Sequence changes in a nanobody modelled against an HxlR-type protein

The starting design was a 116-residue nanobody (VHH) with no reliably predicted position on its target, a bacterial HTH hxlR-type domain-containing protein. All structures and binding outcomes described here were computed, and none was measured in a laboratory.

Target sequence: MGLPLRKNKVASPPPTCPLTECMSLLKGAWAPNVIWYLGAGPRRFGELRHDIPAISARVLSARLRELEARGVIDRQVLATSPPSVEYALTPLGHELLPAIRALVEVGAKLKKTAKTRRRAPSR

Starting design: QLQLVESGGGLVQAGGSLRLSCTASGSRYAMGWFRQGPGKEREFVAYINSNGDKTYYADSVKGRFTISRDNAKNTLYLQMNSLKSEDTAVYYCAASDRYSPGVLVWGKGTRVTVSS

Here is the predicted structure of the unmutated complex.
């Protein structure tokens, strides 16, 4: 016999909750990082791999495909010799940058706190 | 540098239609429409990719608005059908400049008023 469930004070979100929508865009491994680096301008696939050294080619390809399908990035084949492909943020993708910037700022604070805990205090 | 000029705004009765245009100089990337209603934040309306073969719409306009582009004329369009009073706003064209990254370029806006 379990305890009765406490009713949450926060209302249930609607079926198309904006928070859920935003999180579904950002949940993939490295997805916020890809958007962040594209915020500074268009990048080729190899340039994004250099920007994010830990990402595998398979994961980057999947993230780019998902972000393109959601209208966050634009994939353009350029008429170079040989042809080349660039990725850039769409206007909708640019709307995500303030949220990602806020996450970066919080992440920097968390990194400082973790670094302070790991250092032995000088006598 | 990239410049965007909107036109086609005006007064229209509810249920009516308008077509907005945005002429771009030099843009080759995805373009979109945003709008700002009275006392509201600017909101996304629609985007179209650089090739013109992929589109995306806000739920509030899906099925009523159609974005398109004519790359030969460097012009973006927004066909607005079944207009509602809630569609009253200043409509802005936006694009990412290929050679000035990190910054959206915005047009001056064109006003759409939907009267009941």

Residues are numbered sequentially along each chain, not by an antibody scheme. Each round was built on and compared with the parent, the best design up to that point.

Round 1. Scoring methionine in place of binder Arg98 suggested poorer binding to the target. The change exchanged a positive charge in CDR3, the third binding loop, for a flexible nonpolar chain. Neither version was placed reliably, so contacts could not explain the result.

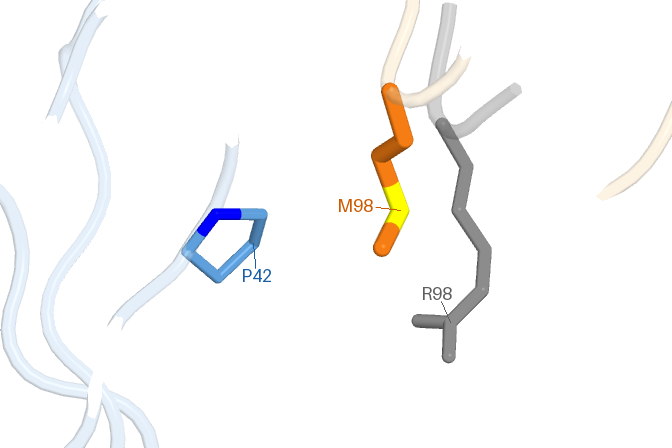
Methionine (new, orange) in place of Arg98 (old, gray), with target Pro42 (blue) and the parent laid onto the variant's pose. Throughout, dashed lines are the polar contacts of just the one model drawn; the description keeps to bonds found in a majority of the models.

Round 2. With threonine in place of Ser96 and tyrosine in place of Ser100, the nanobody was predicted to bind worse. Both changes added bulk to CDR3 while keeping a hydroxyl. The complex remained uncertain, and their effects could not be separated.

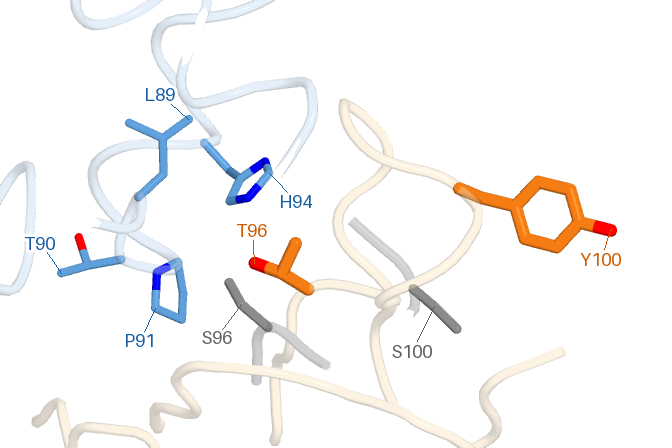
Threonine and tyrosine in place of Ser96 and Ser100, with target Leu89, Thr90, Pro91 and His94.

Round 3. Tryptophan in place of binder Pro101 was modelled as a probable impairment. A residue that restrains the backbone gave way to a large aromatic one, but no dependable binding mode emerged to interpret.

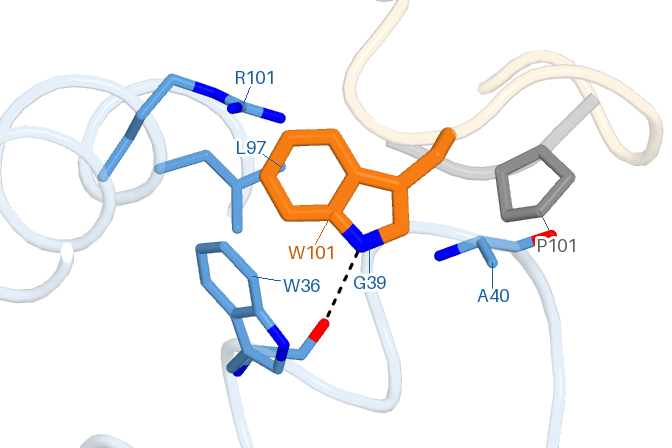
Tryptophan in place of Pro101, with target Trp36, Gly39 and Ala40, the parent overlaid on the new pose.

Round 4. Arginine in place of binder Tyr29, together with asparagine in place of Arg98, was flagged for lower predicted affinity. In effect, a positive charge moved from CDR3 to the first loop and an aromatic ring was lost. Placement on the target stayed unresolved.

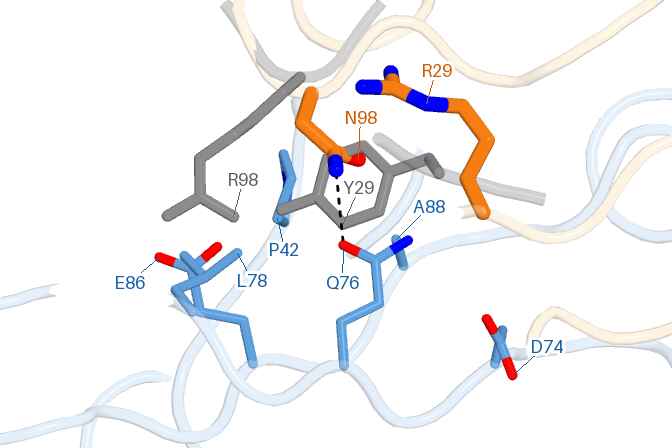
Arginine and asparagine in place of Tyr29 and Arg98, with target Pro42, Asp74, Gln76 and Glu86.

Round 5. The net result of tryptophan in place of binder Ala94 was poorer predicted binding. The base of CDR3 may have had little room for so large a ring, though no trustworthy complex was available to support this.

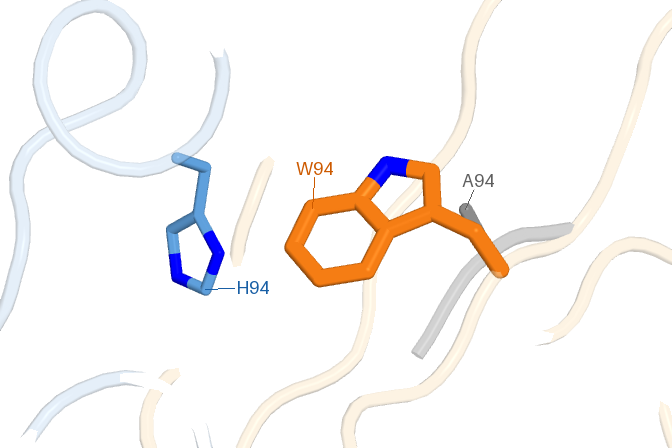
Tryptophan in place of Ala94, with target His94, the parent overlaid on the new pose.

Round 6. With arginine in place of binder Ser50 and glutamine in place of Ser96, predicted affinity went down. The longer polar side chains did not settle the nanobody on a site, and neither could be blamed individually. The starting design remained the parent.

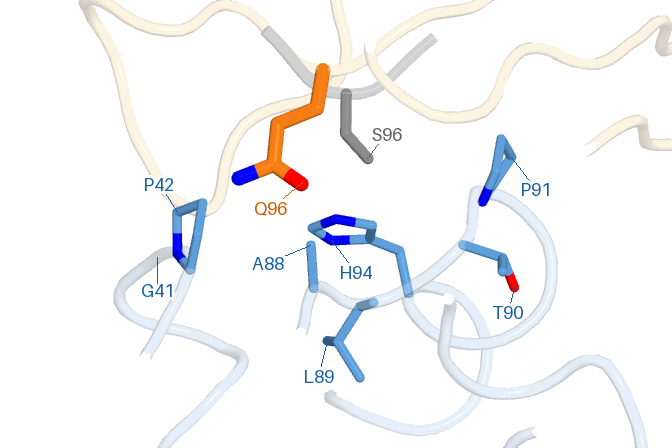
Glutamine in place of Ser96, with target Leu89, Thr90, Pro91 and His94.

Round 7. Scoring phenylalanine in place of binder Arg98 suggested weaker binding. As with methionine, a hydrophobic side chain fared worse than the charged one, but without a credible pose no target partner could be identified.

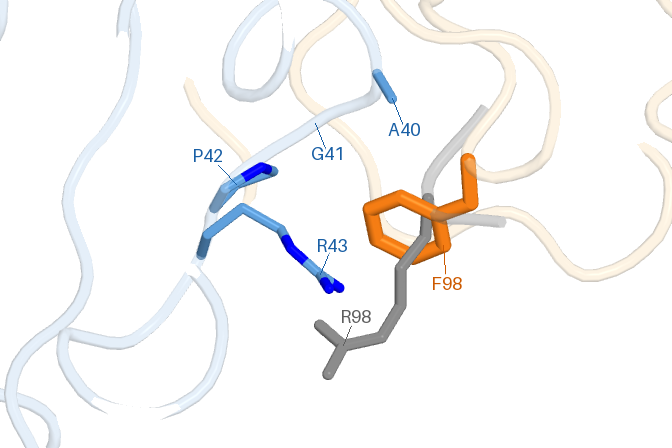
Phenylalanine in place of Arg98, with target Ala40 to Arg43, the parent overlaid on the new pose.

Round 8. With proline in place of Met31 and glutamate in place of Tyr47, the nanobody was predicted to bind far better, and it now took a defined position. Binder Glu47 lay against target Thr90 and hydrogen-bonded both to it and to the backbone of target Leu92, while binder Pro31 only grazed target Pro91. These target residues sat at the start of a helix, where exposed backbone amides commonly welcome a carboxylate. That made Glu47 a plausible anchor, although this round did not separate it from any effect of proline on the binder's shape. Both changes were carried forward.

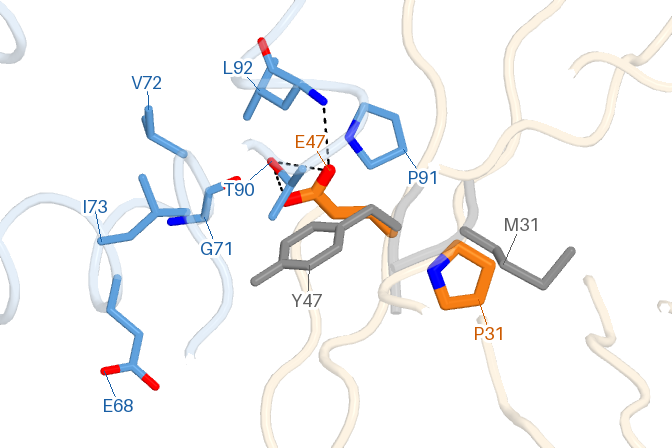
Proline and glutamate in place of Met31 and Tyr47, with target Thr90, Pro91 and Leu92.

Round 9. Arginine in place of binder Lys54, with lysine in place of Val103, was modelled as a probable improvement. Arg54 packed against target Glu68, which Lys54 had scarcely reached, whereas binder position 103 only brushed target His94 before and after. The longer reach of arginine toward an acidic residue may have helped, but neither change was tested alone. Both entered the parent.

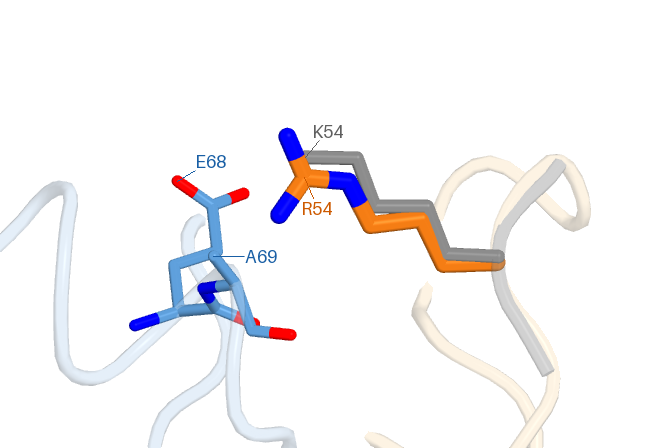
Arginine in place of Lys54, with target Glu68 and Ala69.

Round 10. Tryptophan in place of binder Ser50 registered a large drop in predicted affinity. The serine had hydrogen-bonded to target Asp74 through both backbone and side chain and rested against target Gln76. With tryptophan, the nanobody could no longer be placed reliably. This close approach to a target strand probably needed a small polar residue.

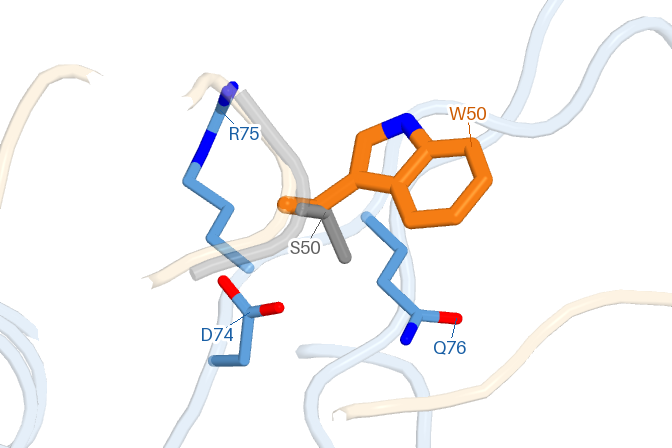
Tryptophan in place of Ser50, with target Asp74, Arg75 and Gln76.

Round 11. Restoring tyrosine in place of binder Glu47 came out as poorer predicted binding. The tyrosine lay against target Thr90 and Pro91 and hydrogen-bonded to target Asp74, but the bonds to Thr90 and the Leu92 backbone disappeared. Binder Ala30 also lost its packing against target Asp74 and Thr90. This single reversion showed that glutamate contributed in its own right, probably by suiting the start of the helix better than a ring did.

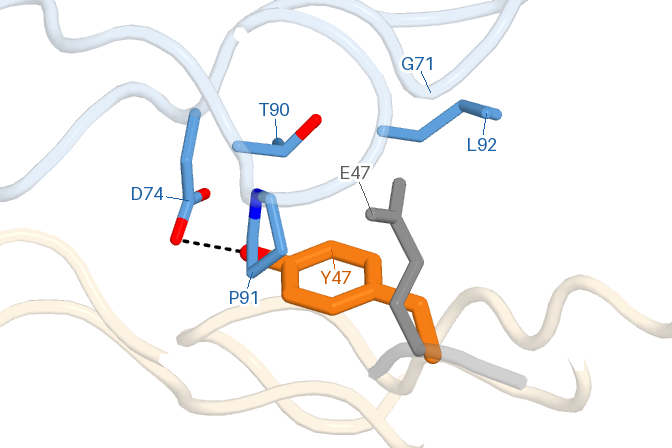
Tyrosine in place of Glu47, with target Asp74, Thr90, Pro91 and Leu92.

Round 12. With tyrosine in place of binder Glu47 and arginine in place of Ser50, predicted affinity fell steeply. The parent's residues had bonded to target Thr90, Leu92 and Asp74, and the variant had no dependable pose. Since Tyr47 alone had been less damaging, Arg50 appeared to add to the loss, perhaps because its bulk outweighed any attraction to target Asp74.

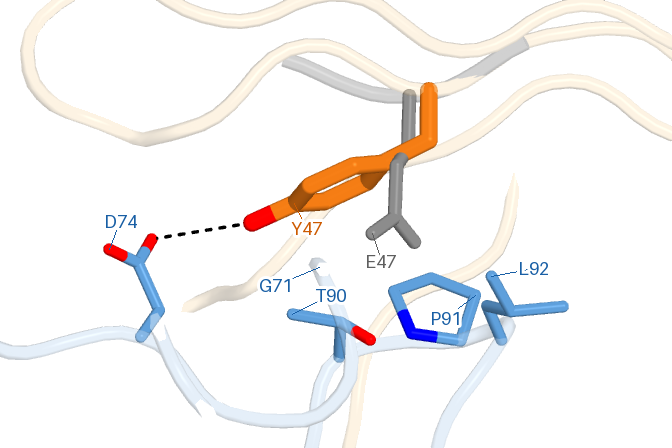
Tyrosine in place of Glu47, with target Gly71, Asp74 and Thr90 to Leu92.

Round 13. Scoring methionine in place of binder Tyr29 with lysine in place of Arg98 suggested poorer binding. Met29 kept the packing against target Gln76 and Ala88 but lost the contact with target Pro42 and the hydrogen bond to target Glu86. Binder Lys98 formed no salt bridge with Glu86, unlike arginine, and hardly reached target Leu78, against which arginine had packed. Keeping the charge was thus not enough to keep the contacts, though either change could have caused the decline.

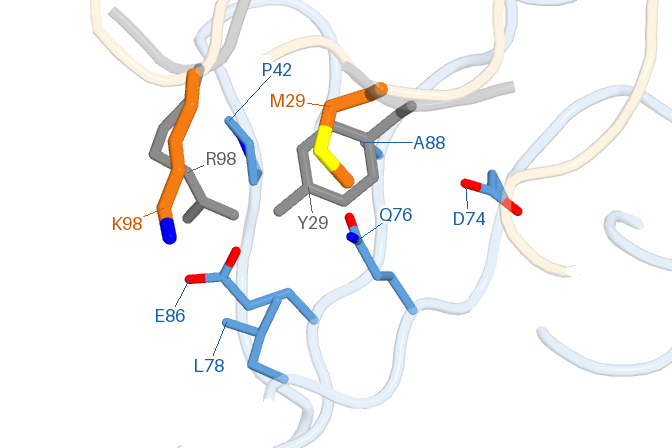
Methionine and lysine in place of Tyr29 and Arg98, with target Pro42, Gln76, Leu78 and Glu86.

Round 14. With leucine in place of Tyr29 and tyrosine in place of Ala94, the nanobody was predicted to bind far worse, and its placement became uncertain. Leucine lacked the ring and hydroxyl that had engaged target Pro42, Gln76, Ala88 and Glu86. Binder Ala94 had made only glancing contact with target Pro91, and tyrosine may have crowded that spot. The two explanations could not be distinguished.

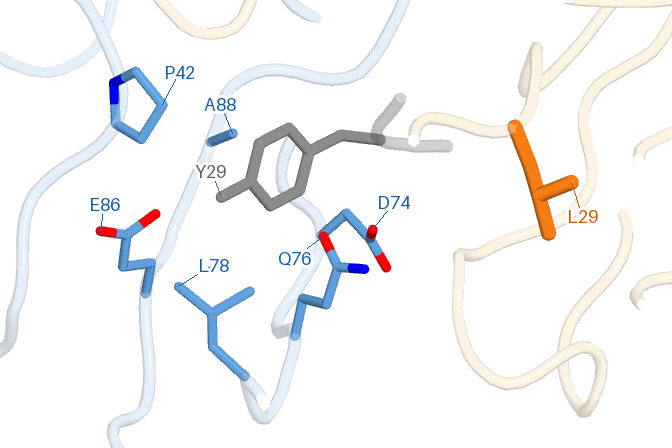
Leucine in place of Tyr29, with target Pro42, Gln76, Glu86 and Ala88, the variant overlaid on the parent's pose.

Round 15. Histidine in place of binder Arg28, with tyrosine in place of Glu47, was a probable impairment according to the prediction. Neither residue at position 28 engaged the target consistently. Tyr47 again traded the hydrogen bonds to target Thr90 and Leu92 for one to target Asp74, from which binder Ala30 lost its packing. A new bond from binder Arg98 to target Gln76 apparently did not compensate.

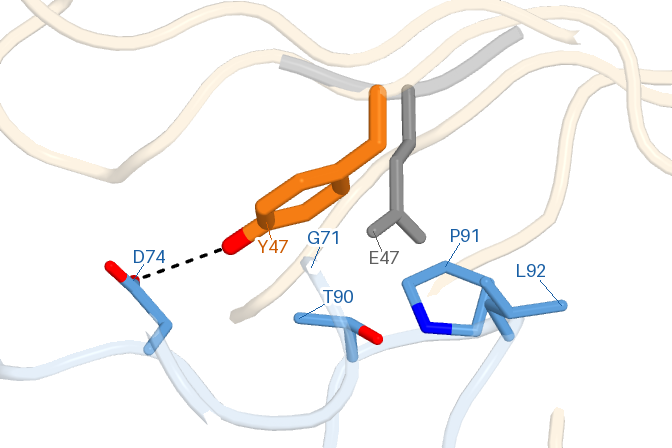
Tyrosine in place of Glu47, shown with target Asp74, Thr90 and Leu92.

Round 16. Threonine in place of binder Arg54, with valine in place of Pro101, was flagged for reduced predicted affinity. The short threonine lost the contact with target Glu68, and valine kept target Ala40 but no longer met the neighbouring Gly41. Either loss could have mattered, as could the removal of proline's restraint on CDR3.

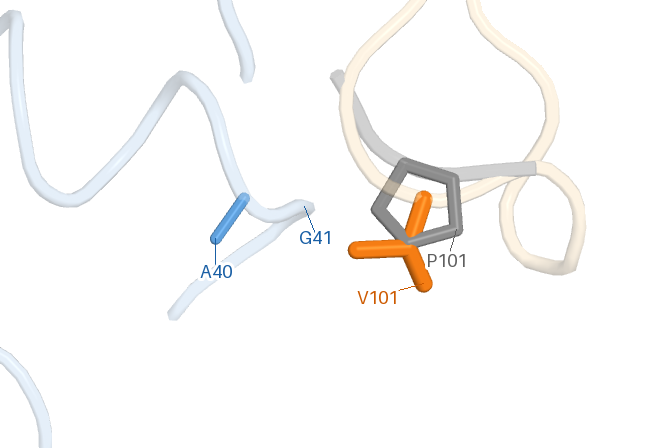
Valine in place of Pro101, with target Ala40 and Gly41.

Round 17. The outcome for lysine in place of binder Tyr56 with valine in place of Leu104 was far poorer predicted binding. Tyr56 had hydrogen-bonded to the backbone of target Glu68 and lain against target Arg70 and Gly71, while Leu104 had covered target Pro91 and His94. The variant sat differently, with Lys56 making no lasting contact and Val104 meeting target Pro83, Ser84 and Val85. One or both original side chains probably helped fix the orientation.

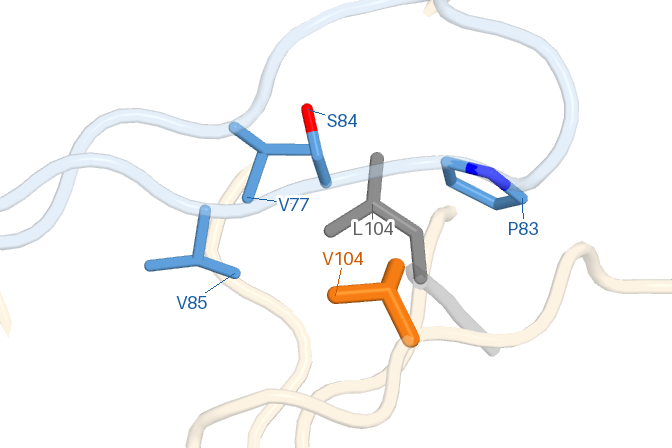
Valine in place of Leu104, with target Pro83, Ser84 and Val85, the parent overlaid on the new pose.

Round 18. With glutamine in place of binder Ser96, predicted affinity went up. Glutamine kept the hydrogen bonds to target His94 and the backbone of target Leu89, and its longer chain also packed against His94. This seemingly outweighed the loss of packing by binder Tyr29 on target Ala88 and binder Ala30 on target Thr90, and of the salt bridge from binder Arg98 to target Glu86. The change was carried forward. In round 6 it had come with Arg50, in a parent lacking a defined pose, and either circumstance could have hidden its value.

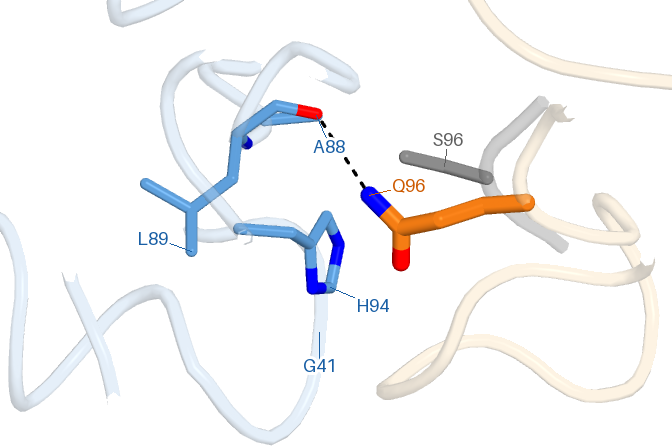
Glutamine in place of Ser96, with target Gly41, Ala88, Leu89 and His94.

Round 19. Scoring tyrosine in place of binder Glu47 with arginine in place of Ser50, now on the Gln96 parent, suggested far poorer binding. As in round 12, replacing the partners of target Thr90, Leu92 and Asp74 left no reliable pose. Gln96 did not rescue the pair, and the parent was retained.

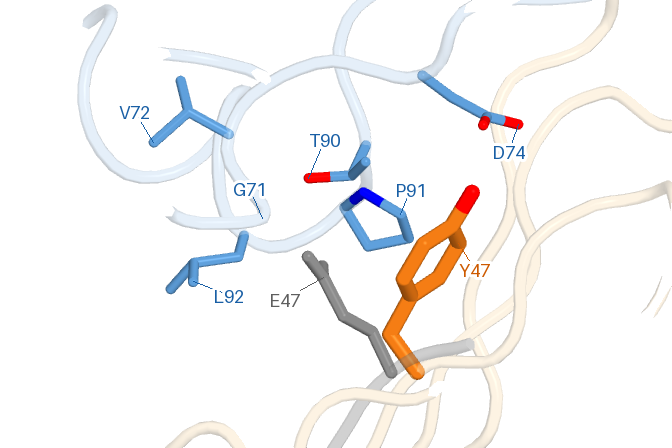
Tyrosine in place of Glu47, with target Val72, Asp74 and Thr90 to Leu92.

The best design overall came from round 18 and differed from the start by Pro31, Glu47, Arg54, Gln96 and Lys103. It was predicted to bind far better than the starting design, through a confidently modelled interface.

Final design: QLQLVESGGGLVQAGGSLRLSCTASGSRYAPGWFRQGPGKEREFVAEINSNGDRTYYADSVKGRFTISRDNAKNTLYLQMNSLKSEDTAVYYCAAQDRYSPGKLVWGKGTRVTVSS

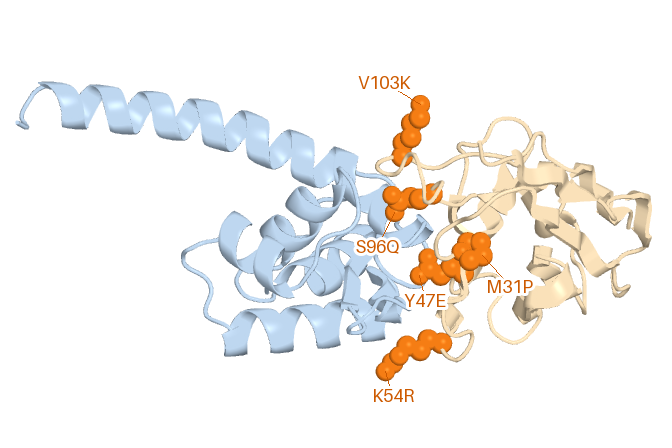
The whole final complex, with the target pale blue, the binder pale orange and the side chains that differ from the start as orange spheres.

The predictions favored a binder that engaged the target from Leu89 to Glu95, around the start of a helix. Glutamate at binder position 47 bonded to target Thr90 and the Leu92 backbone, and glutamine at 96 combined hydrogen bonding with packing at target His94. Both preferences were supported by single changes. Hydrophobic binder residues surrounded them, with Phe34 on target Pro91 and Glu95, Phe44 on target Leu92, and Leu104 on target Pro91 and His94.

At the neighbouring target strand, the predictions favored a small hydrogen-bonding serine at binder position 50, facing target Asp74 and Gln76, with binder Ala30 also against Asp74. Rings supplied further packing in the final model: binder Tyr29 on target Pro42, Pro101 on target Gly41 and Pro42, and Tyr56 on target Arg70 and Leu92. Charged binder residues added polar links, from Arg42 to target Glu95, Asp59 to target Thr16 and Arg98 to target Gln76. The separate contributions of Pro31, Arg54 and Lys103 remained unresolved.

The predictions most clearly disfavored bulky residues at binder position 50 and tyrosine at 47. On the less specific evidence of paired changes, they also favored keeping Ala94 small and retaining Tyr29, Arg54, Tyr56, Arg98, Pro101 and Leu104.